# Nanobody mutations against a Halomonas DUF1799 domain-containing protein

An arginine in a loop stands out from the largely helical, nonpolar site on this target, a DUF1799 domain-containing protein from Halomonas. The starting binder was a 118-residue nanobody (VHH). All structures were computed, and the binding outcomes were judged from those models rather than measured.

Target sequence: MWPEHWQALNVFLACRTQWRVIAGMGGVQYQGLDYTALESIMRMKGVDDTSAVLEQVQHMETGALEGLNAR

Starting nanobody: EVQLVESGGGLVQPGGSLRLSCTASGMESSNYFMGWYRQAPGNQRELAATILSPSFPLYADSVKGRFTISRDKNTVYLQMNSLKPEDTAVYYCHLIPLVPTPGDDDYWGQGTQVTVSS

Predicted complex (target, then binder):
Amino acid sequence: MWPEHWQALNVFLACRTQWRVIAGMGGVQYQGLDYTALESIMRMKGVDDTSAVLEQVQHMETGALEGLNAR
Amino acid sequence: EVQLVESGGGLVQPGGSLRLSCTASGMESSNYFMGWYRQAPGNQRELAATILSPSFPLYADSVKGRFTISRDKNTVYLQMNSLKPEDTAVYYCHLIPLVPTPGDDDYWGQGTQVTVSS
Repeated sequence: MWPEHWQALNVFLACRTQWRVIAGMGGVQYQGLDYTALESIMRMKGVDDTSAVLEQVQHMETGALEGLNAR
Repeated sequence: EVQLVESGGGLVQPGGSLRLSCTASGMESSNYFMGWYRQAPGNQRELAATILSPSFPLYADSVKGRFTISRDKNTVYLQMNSLKPEDTAVYYCHLIPLVPTPGDDDYWGQGTQVTVSS
């Protein structure tokens, strides 16, 4: 079985340098991934079911944002 | 330096249970994913379970309902119930930083053998 979560994990990991941030006097707040970069990475990795993979990446993004913005 | 210490593997009969644990040290923060991959002889390493946040575990279809991943700070656990012979593999702890620094890669444990046999 070739699970979609493996592909989504690989895509998410490739995007770890593509976080959008707001920088201010109180520090850095992460907004989410750059979706233009995300689309390009999915295309370059040959993702066929972009809707399914994107849904999984967005779940990973949400989880990551909770940790990144927590302090 | 980052170190991953795994434990909990062993030999068990079909239908039995094992609990794997992996403790990470040397990380400056807890902003990383942890999970478990497995590799049976002659096969490629495959995802078993990963925990992306406290509320977002992810499982391979082959283990859903039988395996439960959890995490307490720097330690990740894999509770494996209703074990089958096809679960026989080396189980590897996996750790990936959320925001990499230059030269940063993911980290792998040494592996712990799980054998399910009569």

Numbering is sequential along each chain rather than by an antibody scheme. Initially, the binder's CDR3 loop met that arginine, target R16, while CDR1 and CDR2 lay against the helices. Each variant was built on the current lead, the best design up to that point, and compared with it.

## 1. L52I

In terms of predicted binding, L52I left the nanobody on par with the starting design. In CDR2, leucine had rested against target M60; isoleucine kept that contact and added target A64, while binder F33 reached target L13. Exchanging these similarly sized nonpolar residues brought no evident advantage, and the mutation was not kept.

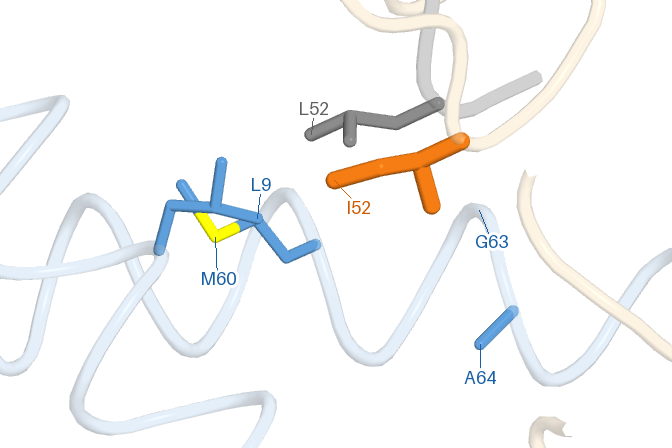
L52I is shown with target L9, M60, G63 and A64, with the old side chain gray, the new one orange and target residues blue. These views use one predicted model apiece and draw its polar contacts as dashes; a bond that most other predictions lack is treated as absent in the text.

## 2. N31S and I96V

Introducing N31S and I96V together gave steady predicted binding. In CDR1, serine only grazed target G67 and L68, as asparagine had. In CDR3, the shorter valine retained target R16 but lost L13. Gains and losses elsewhere may have offset each other, and the starting design remained the lead.

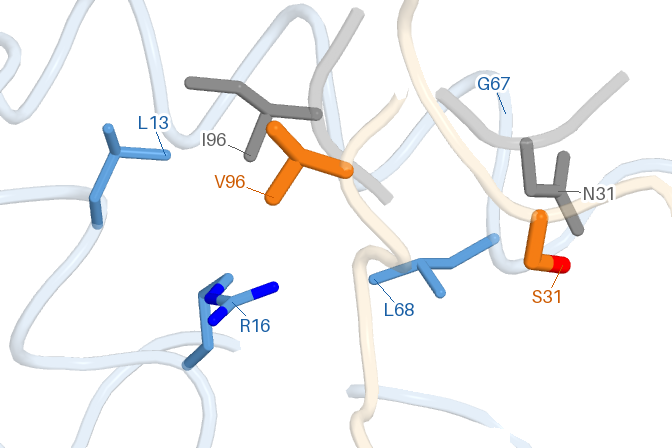
N31S and I96V are shown with target L13, R16, G67 and L68.

## 3. N31V

The binder with N31V was expected to bind more avidly than the current lead. Where asparagine had merely brushed target G67 and L68, valine settled against both. A nonpolar side chain plausibly suited this patch, where glycine leaves the helix surface exposed beside a leucine. Binder F33 and L58 also gained target L9, and the binder Y59 backbone hydrogen-bonded to target H5, although contacts from binder Y37, L52 and S53 were lost. This variant became the lead.

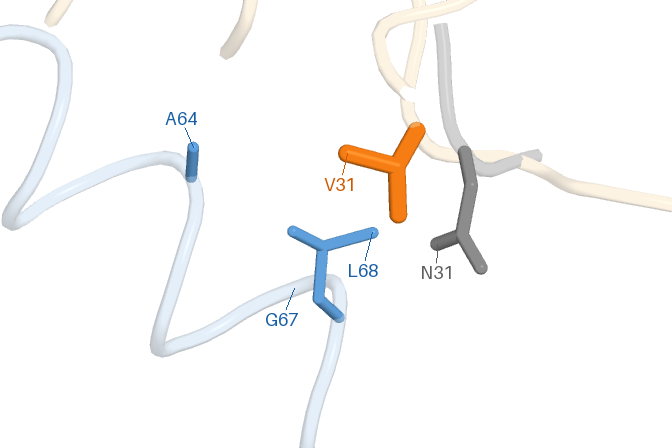
N31V is shown with target A64, G67 and L68.

## 4. F56L and L58P

Together, F56L and L58P made the binder inferior to the current lead in predicted binding. In CDR2, F56 had covered target H59 and M60, and L58 had touched target L9. The variant could not be placed reliably on the target. Either losing the aromatic ring or constraining the backbone with proline could have been responsible, and both were discarded.

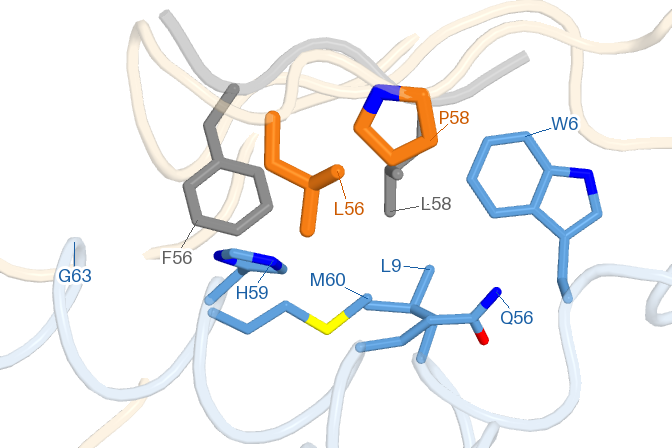
F56L and L58P are shown with target W6, L9, Q56, H59, M60 and G63.

## 5. L52V

With L52V, the model indicated looser binding. In the current lead, binder L52 touched target A64; valine touched M60 instead, and binder L58 lost target L9. Although binder F33 and S53 gained contacts, the shorter side chain may have filled this space less well. Leucine was retained.

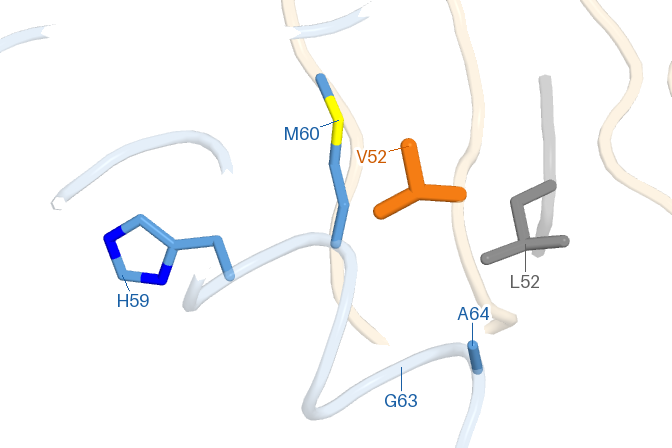
L52V is shown with target H59, M60, G63 and A64.

## 6. L98F

The L98F binder was predicted to bind less avidly than the current lead. In CDR3, leucine had nestled against target F12 and A64 while its backbone hydrogen-bonded to the strand residue W19 of the target. No dependable binding mode emerged with phenylalanine, whose rigid ring may have been too bulky for the space. The mutation was dropped.

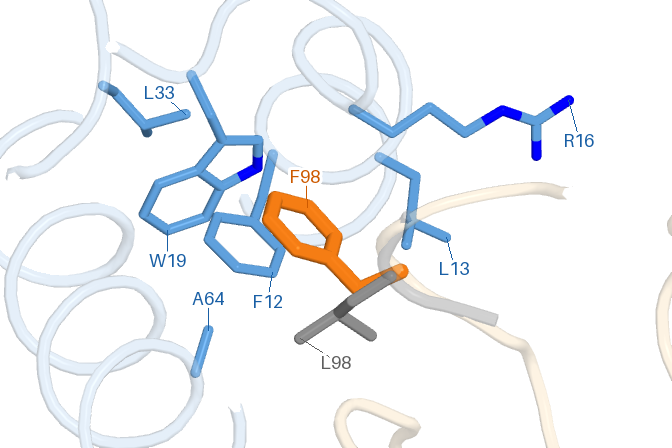
L98F is shown with target F12, L13, R16, W19, L33 and A64.

## 7. P97L

P97L rendered the binder inferior to the current lead in modelled binding. The backbone of this CDR3 proline had hydrogen-bonded to target R16, whereas the leucine variant's position on the target was uncertain. Leucine can offer the same backbone carbonyl, so proline's contribution was possibly to hold the loop in shape. Proline stayed.

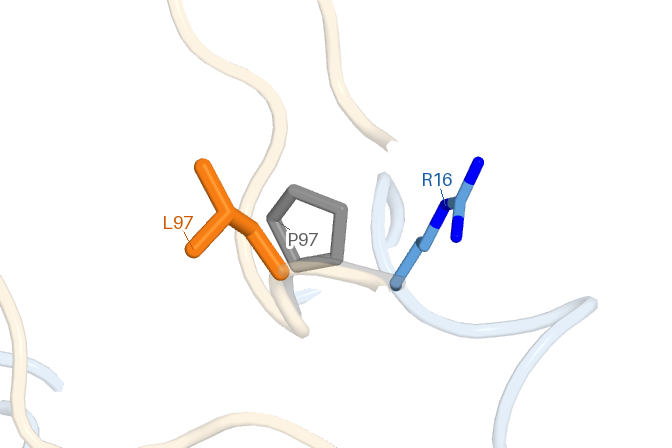
P97L is shown with target R16.

## 8. L58N

Introducing L58N loosened predicted binding. Leucine had lain against target L9, and with asparagine no trustworthy arrangement of the complex was obtained. A polar amide was probably a poor partner for this hydrocarbon surface, since burying it costs hydrogen bonds to water. The lead was unchanged.

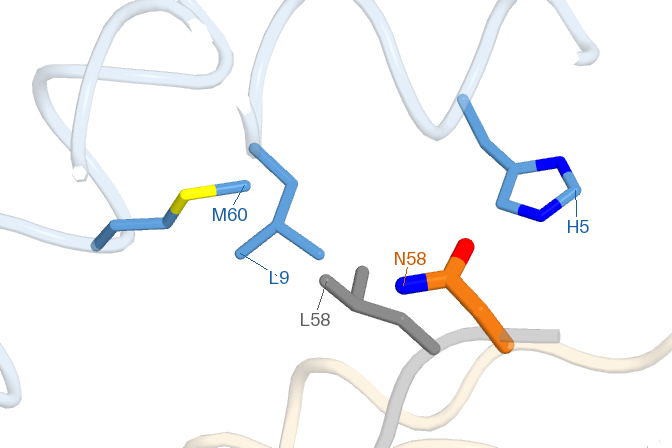
L58N is shown with target H5, L9 and M60.

## 9. L98I and P100R

The binder carrying L98I and P100R was expected to bind more avidly than the current lead. Isoleucine preserved the contacts with target F12 and A64 and the backbone bond to W19, and added L68. Proline at binder position 100 had leaned on target R16; arginine lay along both R16 and T17 and formed a backbone-to-backbone hydrogen bond with R16, despite bringing like charges together. Unlike proline, arginine has a backbone NH to donate. Binder V99 also gained target W19. Both mutations were carried forward, though this comparison could not divide the credit.

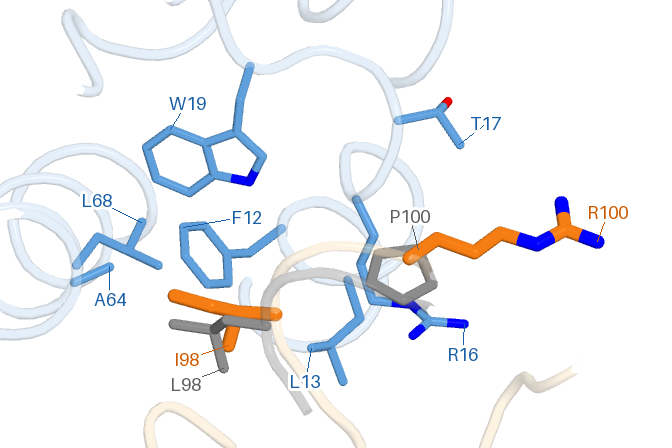
L98I and P100R are shown with target F12, L13, R16, T17, W19, A64 and L68.

## 10. I96T and V99F

The combination of I96T and V99F was computed to be inferior to the current lead. Threonine kept target L13 and replaced isoleucine's nonpolar contact with R16 by a hydrogen bond. Phenylalanine met target W19, Y30 and L68, just as valine had. Despite gains in CDR1 and CDR2, binder I98 lost target A64, and the backbone bonds from I98 to target W19 and from R100 to target R16 disappeared. This suggested a disturbed CDR3, and neither mutation was kept.

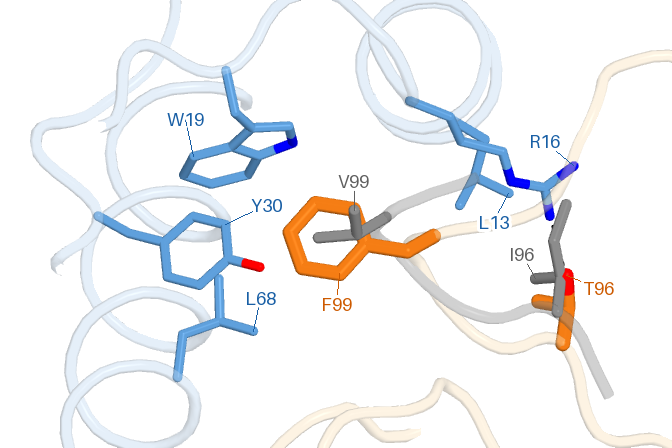
I96T and V99F are shown with target L13, R16, W19, Y30 and L68.

## 11. F33S, P97G and D105L

With F33S, P97G and D105L, predicted binding became far looser. In CDR1, F33 had covered target L9 and F12, whereas serine made no lasting contact. In CDR3, glycine only skimmed target R16, losing proline's backbone bond, while leucine at 105 met R16 more fully than aspartate had. The binder shifted on the target, and its V31 lost target G67. Removing an aromatic anchor and loosening the loop were both plausible causes. All three mutations were rejected.

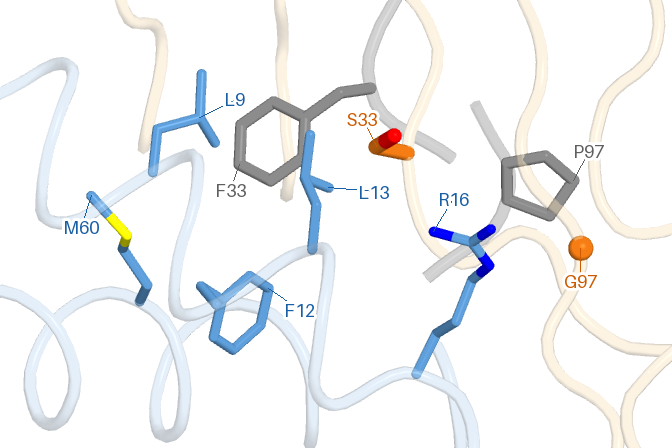
F33S and P97G are shown with target L9, F12, L13, R16 and M60.

## 12. R100V

The R100V binder was predicted to bind less avidly than the current lead. Valine preserved the backbone bond to target R16 and the contacts with R16 and T17, and it removed the like-charge pairing. The contacts therefore did not explain the decline, and arginine was retained.

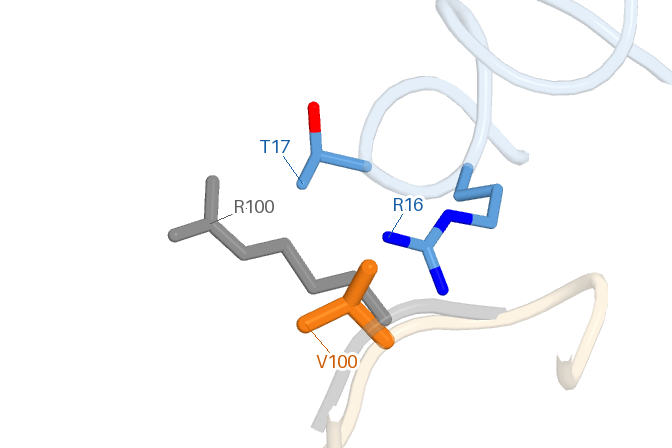
R100V is shown with target R16 and T17.

## 13. R100W

R100W left the binder on par with the current lead in predicted binding. Tryptophan likewise kept the backbone bond and the contacts with target R16 and T17. Taken with the valine result, this suggested that a long or large side chain mattered more here than charge. The lead kept arginine.

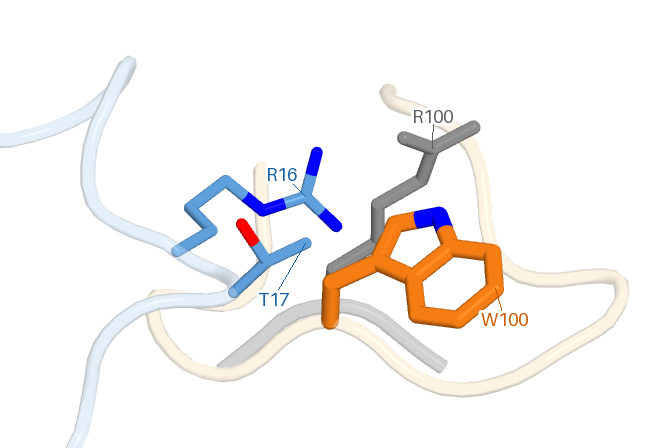
R100W is shown with target R16 and T17.

## 14. I98L

Restoring leucine through I98L gave looser modelled binding. Contacts with target F12 and A64 and the backbone bond to W19 survived, but L68 was lost, and binder F56 lost target H59. This reversal isolated a benefit of isoleucine, perhaps because its branching let it reach target L68. Isoleucine stayed.

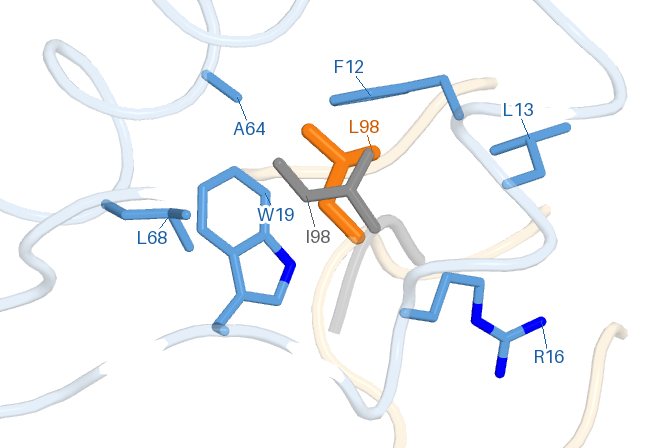
I98L is shown with target F12, L13, R16, W19, A64 and L68.

## 15. L58F

The binder with L58F was expected to bind more avidly than the current lead. Leucine had reached only target L9, whereas phenylalanine spanned M1, H5, L9 and M60, although binder I96 lost target L13. Consistent with the asparagine result, this broad patch appeared to favor a large nonpolar side chain. L58F was carried forward.

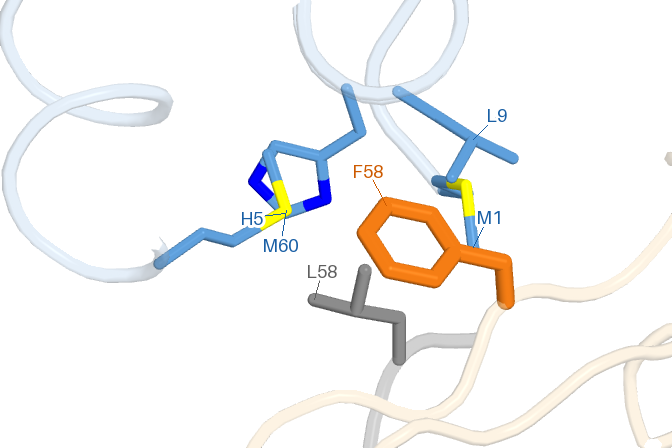
L58F is shown with target M1, H5, L9 and M60.

## 16. L52M

L52M made the binder superior to the current lead in predicted binding. In this background leucine had no persistent target contact; methionine reached target A64, and binder I96 regained target L13. Reach may explain the series, since isoleucine had been neutral and the shorter valine unfavorable, albeit in earlier leads. Methionine was adopted.

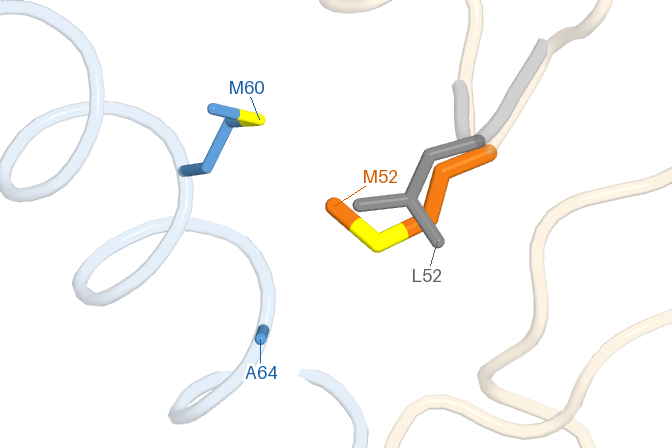
L52M is shown with target M60 and A64.

## 17. P54Q, Y59L and D106E

Introducing P54Q, Y59L and D106E gave tighter predicted binding. Binder positions 54 in CDR2 and 106 in CDR3 had no sustained target contact before or after. Leucine at 59 just grazed target W6, where tyrosine had made no stable contact. These contacts did not account for the gain, and no single mutation could be credited. All three were kept.

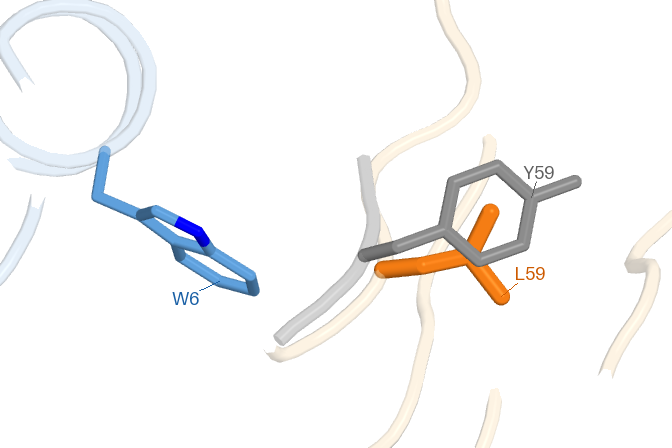
Y59L is shown with target W6.

## Final design and target preferences

The best design carried N31V, L52M, P54Q, L58F, Y59L, L98I, P100R and D106E. It was predicted to bind far better than the starting nanobody, with a confidently modelled interface.

Final sequence: EVQLVESGGGLVQPGGSLRLSCTASGMESSVYFMGWYRQAPGNQRELAATIMSQSFPFLADSVKGRFTISRDKNTVYLQMNSLKPEDTAVYYCHLIPIVRTPGDDEYWGQGTQVTVSS

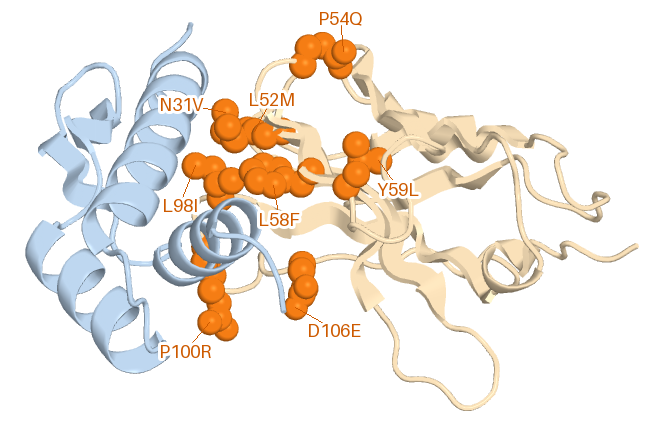
The whole final complex is shown with the target pale blue, the binder pale orange and side chains differing from the start as orange spheres.

The predictions favored nonpolar coverage of the target's helices: valine at binder 31 against target G67 and L68, flexible methionine at 52 reaching A64, and phenylalanine at 58 spanning H5, W6, L9 and M60. Binder F33 covered target L9, F12 and L13, and binder F56 covered H59, M60 and G63, though neither was mutated alone.

In CDR3, the models favored proline at 97, isoleucine at 98 and a large residue at 100, with backbone hydrogen bonds to target R16 and W19. Binder V99 lay against target W19, Y30 and L68, while binder I96 touched target R16 and binder D105 formed a salt bridge with it.

The predictions argued against valine at binder 52 or 100, asparagine at 58, replacing proline at 97, and phenylalanine at 98. Overall, they favored nonpolar side chains sized to each patch and a CDR3 that kept its backbone bonds to the target.